The target is a YezG family immunity protein from Psychrobacter: MSASKVKEIQQQIAYWIFEHAPRNWSKCCIYMELLLIDGDMDNSWTTVWFDSNNKEMIDIEISALNESNMKELFVDLNNVIAEIDDRWTTCKMKVTSDGKYNFDFGYDRPPRLKWETADDLLYHPDYENF

The starting nanobody, numbered sequentially like the target: EVQLVESGGGQVETGGSLRLSCQASGSVRSIERNAWFRQRPGKEREFVATISADTGRQTYGSSVKGRFTISRDNAKSTVYLQMNSLKPEDTAVYYCYAQLGRYDSWGQGTQVTVSS

Computed backbone of the complex, before any changes:
């Protein structure tokens, strides 16, 4: 399995985000947790959109990305990386309207899926500073 | 937006059982995860149980594991907490919770009192 497959999936994710972006967006930030338990991939994820004034967009319909099957692309990415490296448990992804994107993977205990405290279940990273 | 309404609380003797219900309305298809939290007298709110809307996977706090069961009826948009072998230490206000991406929805709370 090659690094080119990883890049292909990352590009597909970025493409789906562009295709489903709301009007007047400037960036999209996605926090994804994935955890493989007994052959099943559990997930928890959050998408935050910022407008052209860099203000968080709060009127976005939550299901805006449901039709894209974007979660399935993240699961594919997780599985492909795990064949050649450690399996990531968290991902911070940023896409900006100028076409740039970045994936930042983490490997520690995912707070929402493998909580230790009640606050872990409510965890959000600092979306503004992805 | 999702609204959550709990029911089924009340008074029960030690060793008894109660079933809490949480009826969801509004954008219920956007719920990613449901949970129950509780706040015991003089204590901070603590986690009780979660269920994933996607996979149905359940997770429990150590103090209730083996005694409580969370479940979800998608057709009724209702989440349940079956509480068995109740102890006085389970006396608390129980809150239903739904996670909708960045946003959280909480129920009003329902009182459970376990008498000795």
């Amino acid at each position: 399995m090659s690094a080119s497959k990883v890049k292909e999936i990352q590009q597909q994710i970025a493409y789906w985000i562009f295709e489903h972006a709301p009007r007047n967006w400037s960036k999209c930030c996605i926090y994804m947790e994935l955890l493989l338990i007994d052959g099943d991939m559990d997930n928890s994820w959050t998408t935050v959109w910022f407008d052209s004034n860099n203000k968080e967009m709060i009127d976005i319909e939550i299901s805006a990305l449901n039709e894209s099957n974007m979660k399935e692309l993240f699961v594919d990415l997780n599985n492909v990386i795990a064949e050649i490296d450690d399996r990531w448990t968290t991902c911070k992804m940023k896409v900006t309207s100028d076409g740039k994107y970045n994936f930042d993977f983490g490997y520690d205990r995912p707070p929402r899926l493998k909580w230790e405290t009640a606050d872990d279940l409510l965890y959000h990273p600092d979306y503004e500073n992805f | 937006e999702v609204q959550l309404v709990e029911s089924g609380g009340g008074q029960v003797e030690t060793g008894g059982s109660l079933r809490l219900s949480c009826q969801a309305s509004g954008s219920v298809r956007s719920i990613e995860r449901n949970a129950w939290f509780r706040q015991r007298p003089g204590k901070e709110r603590e986690f009780v149980a979660t269920i994933s809307a996607d996979t149905g996977r359940q997770t429990y706090g150590s103090s209730v594991k083996g005694r409580f069961t969370i479940s979800r009826d998608n057709a009724k948009s209702t989440v349940y907490l079956q509480m068995n072998s109740l102890k006085p230490e389970d006396t608390a206000v129980y809150y239903c919770y739904a996670q909708l991406g960045r946003y959280d929805s909480w129920g009003q709370g329902t009182q459970v009192t376990v008498s000795s």

No binder here has been made or assayed; structures and binding effects alike are predictions.

What do the binder swaps T50V and T55S in CDR2, with Y97L in CDR3, do to binding? They are predicted to be neutral, so the starting design remains the incumbent. V50 gains only a glancing contact with target W115 and L121, S55 stays at the margin, and L97 loses most of the tyrosine's contact with target L122. Small gains and losses may cancel.

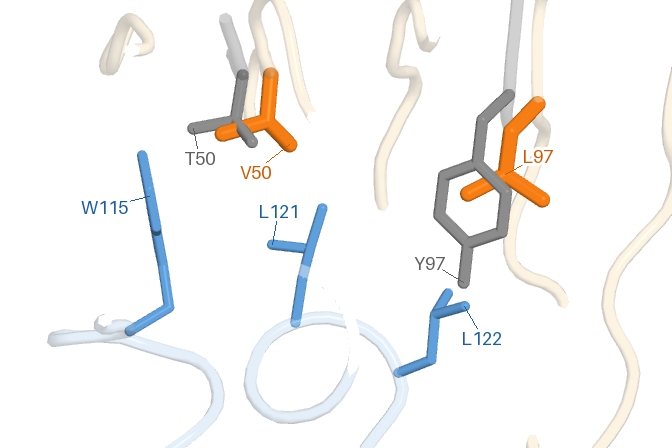
Y97L and T50V near target W115, L121 and L122, with old side chains gray, new ones orange and target residues blue. In every panel, a dashed line is a polar contact in that particular model; the text goes by what most predictions agree on, which may be fewer bonds.

How does a candidate with S52D, Y97F and R102K fare? Computed binding hardly moves, and the incumbent stays. F97 still rests against target L122, and K102 preserves the salt bridge to target E56, so both conservative swaps keep a main contact. D52 puts a negative charge beside target D42, with no net cost evident here.

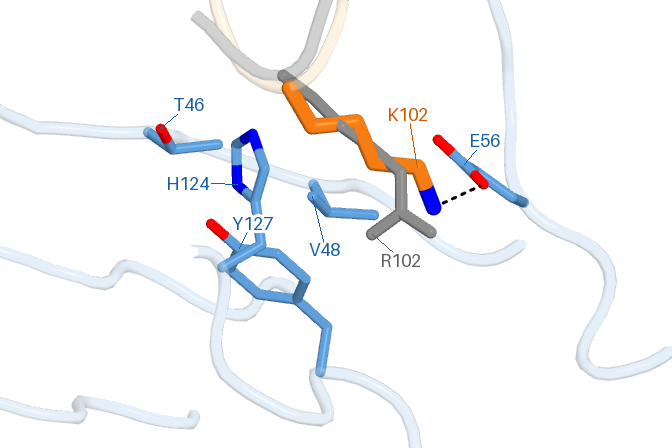
R102K with target V48, E56, H124 and Y127.

What if CDR2 takes S52K, D54E and R57S? Predicted affinity is about the same, and nothing is carried forward. S57 gives up the arginine's contacts with target I37 and D42, but K52 forms a salt bridge to D42, perhaps compensating. E54, still acidic, continues to pair with target K71.

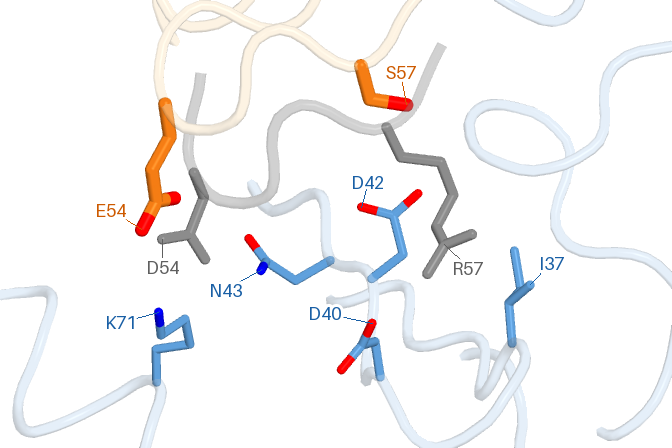
D54E and R57S beside target I37, D42, N43 and K71.

What comes of R29F in CDR1 together with Q99F in CDR3? Predicted binding is stronger, and this candidate becomes the incumbent. Where Q99 only grazed the target, F99 lies against target R112 and H124, whose flat side-chain groups suit an aromatic ring. Binder E32 also gains hydrogen bonds to target S44 and the W45 backbone. Position 29 has no lasting contact before or after, making Q99F the likelier cause, though the swaps are not separated.

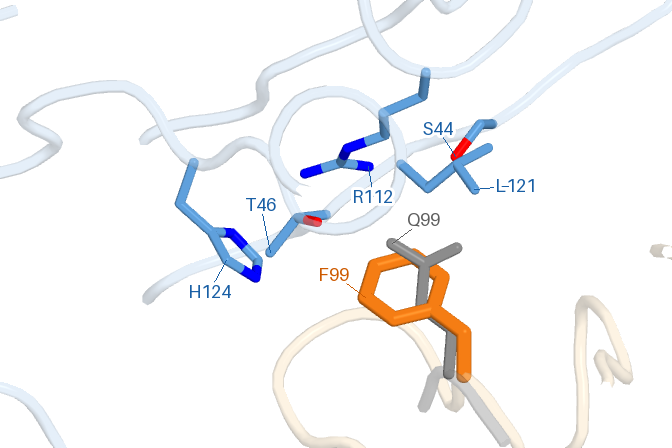
Q99F among target S44, R112, L121 and H124.

Do E32Q and N34M in CDR1, with D104V in CDR3, help or hurt? Computed binding goes up sharply, and all three join the incumbent. Q32 keeps the hydrogen bond to the backbone of target W45 and now leans on that residue rather than on S44. Neither M34 nor V104 holds a steady target contact. Removing two negative charges may suit this acidic target, but the contacts alone do not explain so large a gain or single out one swap.

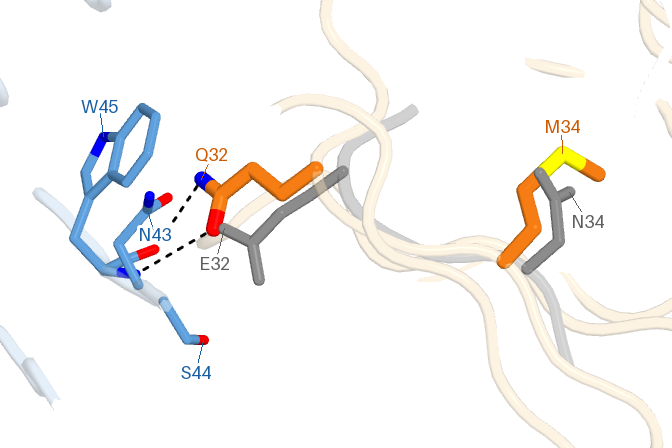
E32Q and N34M with target N43, S44 and W45.

What does F99L do alone? Predicted affinity is far lower, so F99 stays. Leucine loses the ring's contact with target R112 and merely brushes target S44. Hydrophobicity alone seems insufficient here: a branched side chain lacks the flat face that can lie against arginine.

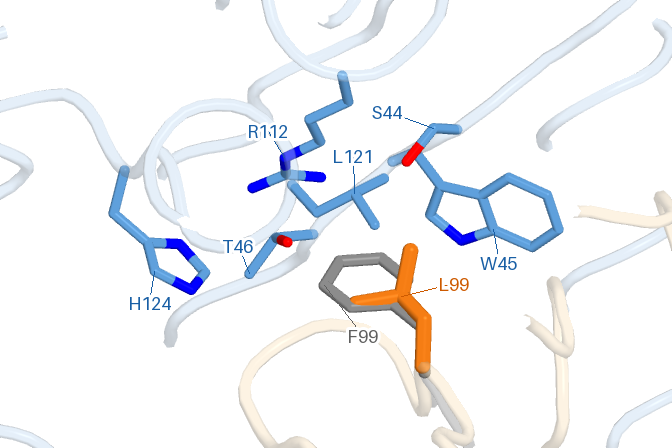
F99L near target S44, R112 and H124.

How does the binder respond to R33Q with S52D? The pair is expected to hurt badly and is dropped. Q33 loses the arginine's salt bridge to target D42 and its hydrogen bond to the target N43 backbone, while D52 brings a like charge close to D42. An earlier candidate tolerates S52D with R33 present, so losing that salt bridge may leave the repulsion unbalanced.

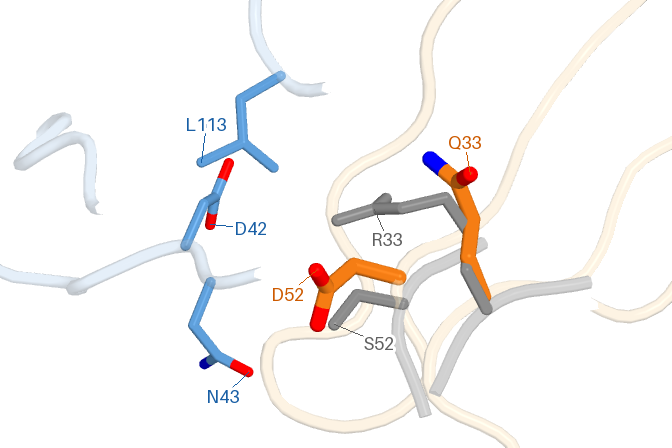
R33Q and S52D beside target D42, N43 and L113.

Where does a candidate carrying Q32S, R57Y and G101N land? Its predicted binding is much weaker, leaving the incumbent in place. The short S32 no longer reaches target W45, and Y57 still touches target I37 and D42 but cannot keep a salt bridge to D38. Binder F99 also comes away from target R112. N101 adds contacts with target T46 and T47, apparently too little to offset the rest.

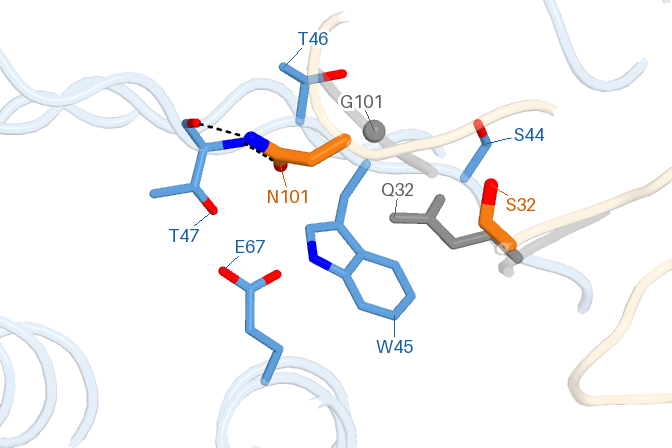
G101N and Q32S with target W45, T46 and T47.

What is the effect of Q32V by itself? Computed binding goes down steeply, and Q32 is retained. Valine's side chain cannot hydrogen-bond to the backbone of target W45 and scarcely reaches that residue. The binder shifts, making new contacts with target E61, A64 and S68 while losing ones with N43, I37 and L122. Glutamine's length and polar tip probably help hold it in position.

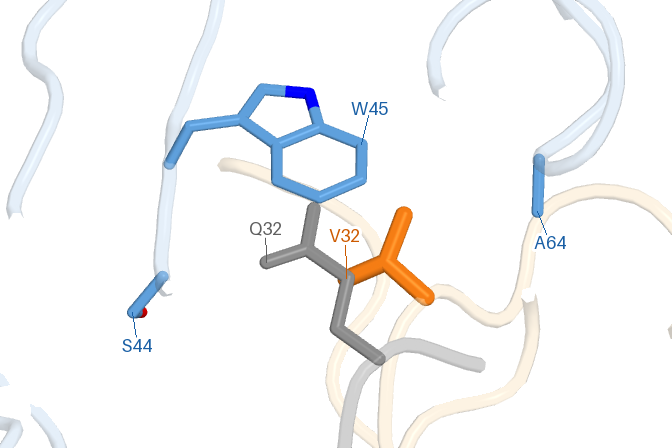
Q32V near target S44, W45 and A64.

Which way does F99H move predicted affinity? It is lower, so phenylalanine remains. Histidine gains a hydrogen bond to target S44 but loses the packing against R112. A smaller, more polar ring seems a poor exchange at this site.

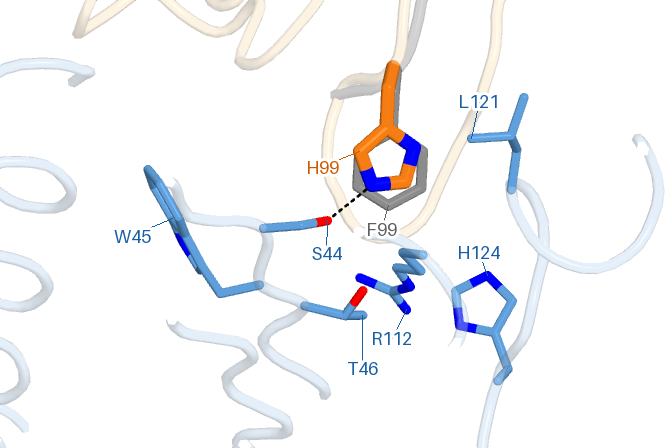
F99H among target S44, R112 and H124.

What happens with R33F in CDR1? The swap is predicted to be beneficial and enters the incumbent. Position 33 gives up its bonds to target D42 and N43 and instead nestles against target W115 and L121, while binder Q32 gains a hydrogen bond to target S44. Covering this hydrophobic patch plausibly outweighs the lost salt bridge; the glutamine tried earlier loses the same bonds with no contact in their place.

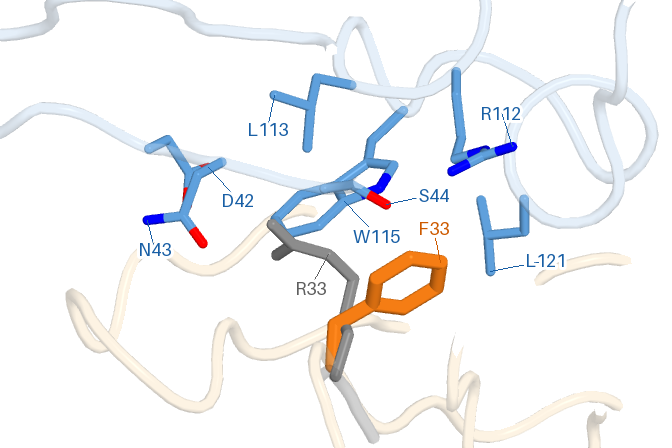
R33F with target D42, N43, W115 and L121.

How do F29I, D54S and R57F compare with the incumbent? Predicted binding is far weaker, and none is kept. S54 preserves a hydrogen bond to target N43 but loses the salt bridge to K71. F57 still contacts target I37, yet forfeits the arginine's salt bridge to D42, contact with W115 and hydrogen bond to the L113 backbone. I29 sits more firmly on target A64. The lost charge pairs are a likely cause, though neither is tested alone.

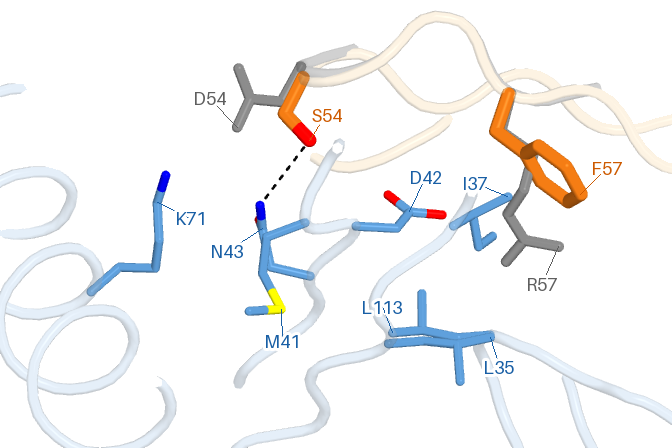
R57F and D54S beside target I37, D42, N43, K71 and L113.

What follows from combining F33R with S52D? The combination is predicted to be strongly deleterious, and the incumbent stands. R33 surrenders the ring's contacts with target W115 and L121, and bonds to the backbone of target R112 instead of regaining D42. At position 52, a serine that now hydrogen-bonds to target D42 and touches W115 becomes an acid next to an acid. Both swaps may contribute.

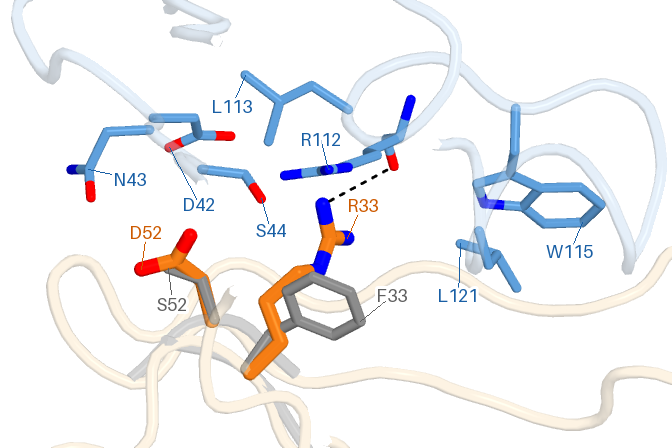
F33R and S52D near target D42, R112, W115 and L121.

What about F33P, F99L and Y103F together? Computed binding falls a long way, so the candidate is set aside. P33 leaves target W115 and L121, L99 keeps target R112 but loses H124, and F103, lacking a hydroxyl, trades a hydrogen bond to the target D59 backbone for contact with I58. The binder shifts, and its Q32 loses packing on target S44 and W45. F99L is costly alone in an earlier candidate, but its share here is unknown.

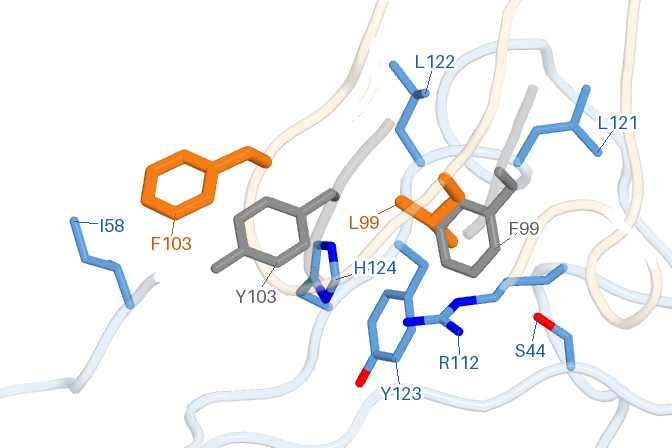
F99L and Y103F with target I58, R112 and H124.

Do Q32H and F99W suit the interface? They are expected to hurt greatly, and the incumbent is unchanged. H32 still rests on target W45 but loses the hydrogen bonds to S44 and the W45 backbone. W99 keeps target R112 without H124. The binder moves, pulling its framework F47 off target A118 and L121. The bulkier rings may fit poorly, though either swap could be responsible.

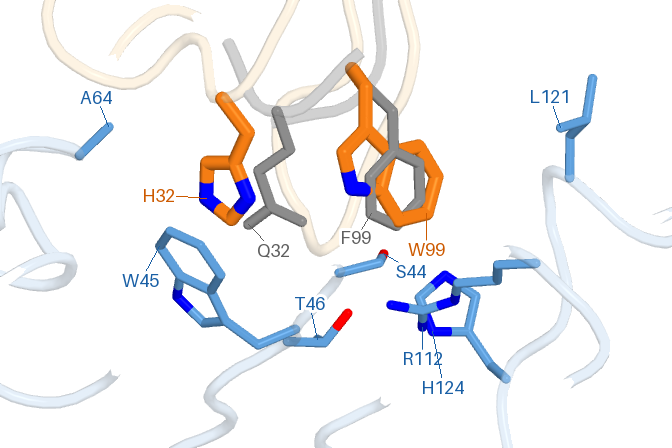
F99W and Q32H among target S44, W45, R112 and H124.

The best design overall carries R29F, E32Q, R33F, N34M, Q99F and D104V. Its modelled interface is confident, and its predicted binding is far stronger than that of the starting nanobody.

Its sequence is: EVQLVESGGGQVETGGSLRLSCQASGSVFSIQFMAWFRQRPGKEREFVATISADTGRQTYGSSVKGRFTISRDNAKSTVYLQMNSLKPEDTAVYYCYAFLGRYVSWGQGTQVTVSS

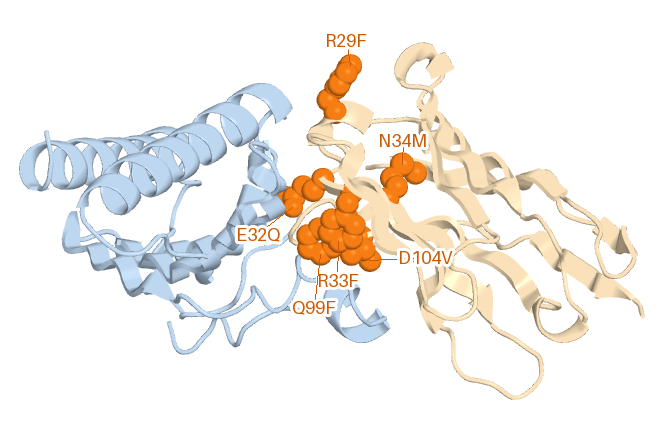
The whole final complex, with the target pale blue, the binder pale orange and side chains that differ from the start as orange spheres.

Against this target, the predictions favor glutamine at binder position 32, hydrogen-bonding to target S44 and W45, phenylalanine at 33 against target W115 and L121, and phenylalanine at 99 against target R112 and H124. Single swaps support each choice. Binder F37, F47 and Y97 extend the aromatic cover over the target helix bearing A118, L121 and L122.

With less certainty, since those swaps come in groups, the predictions also favor complementary polar partners: a positive binder residue near target D42, supplied by R57 alongside the hydrogen bond from S52, an acid at 54 for target K71, and a base at 102 for target E56. The separate contributions of binder F29, M34 and V104 are unresolved. The predictions disfavor side chains at 32 that lose the bond to the target W45 backbone, leucine, histidine and possibly tryptophan at 99, an acid at 52 unless R33 pairs with target D42, and removing the charges at 54 and 57 together.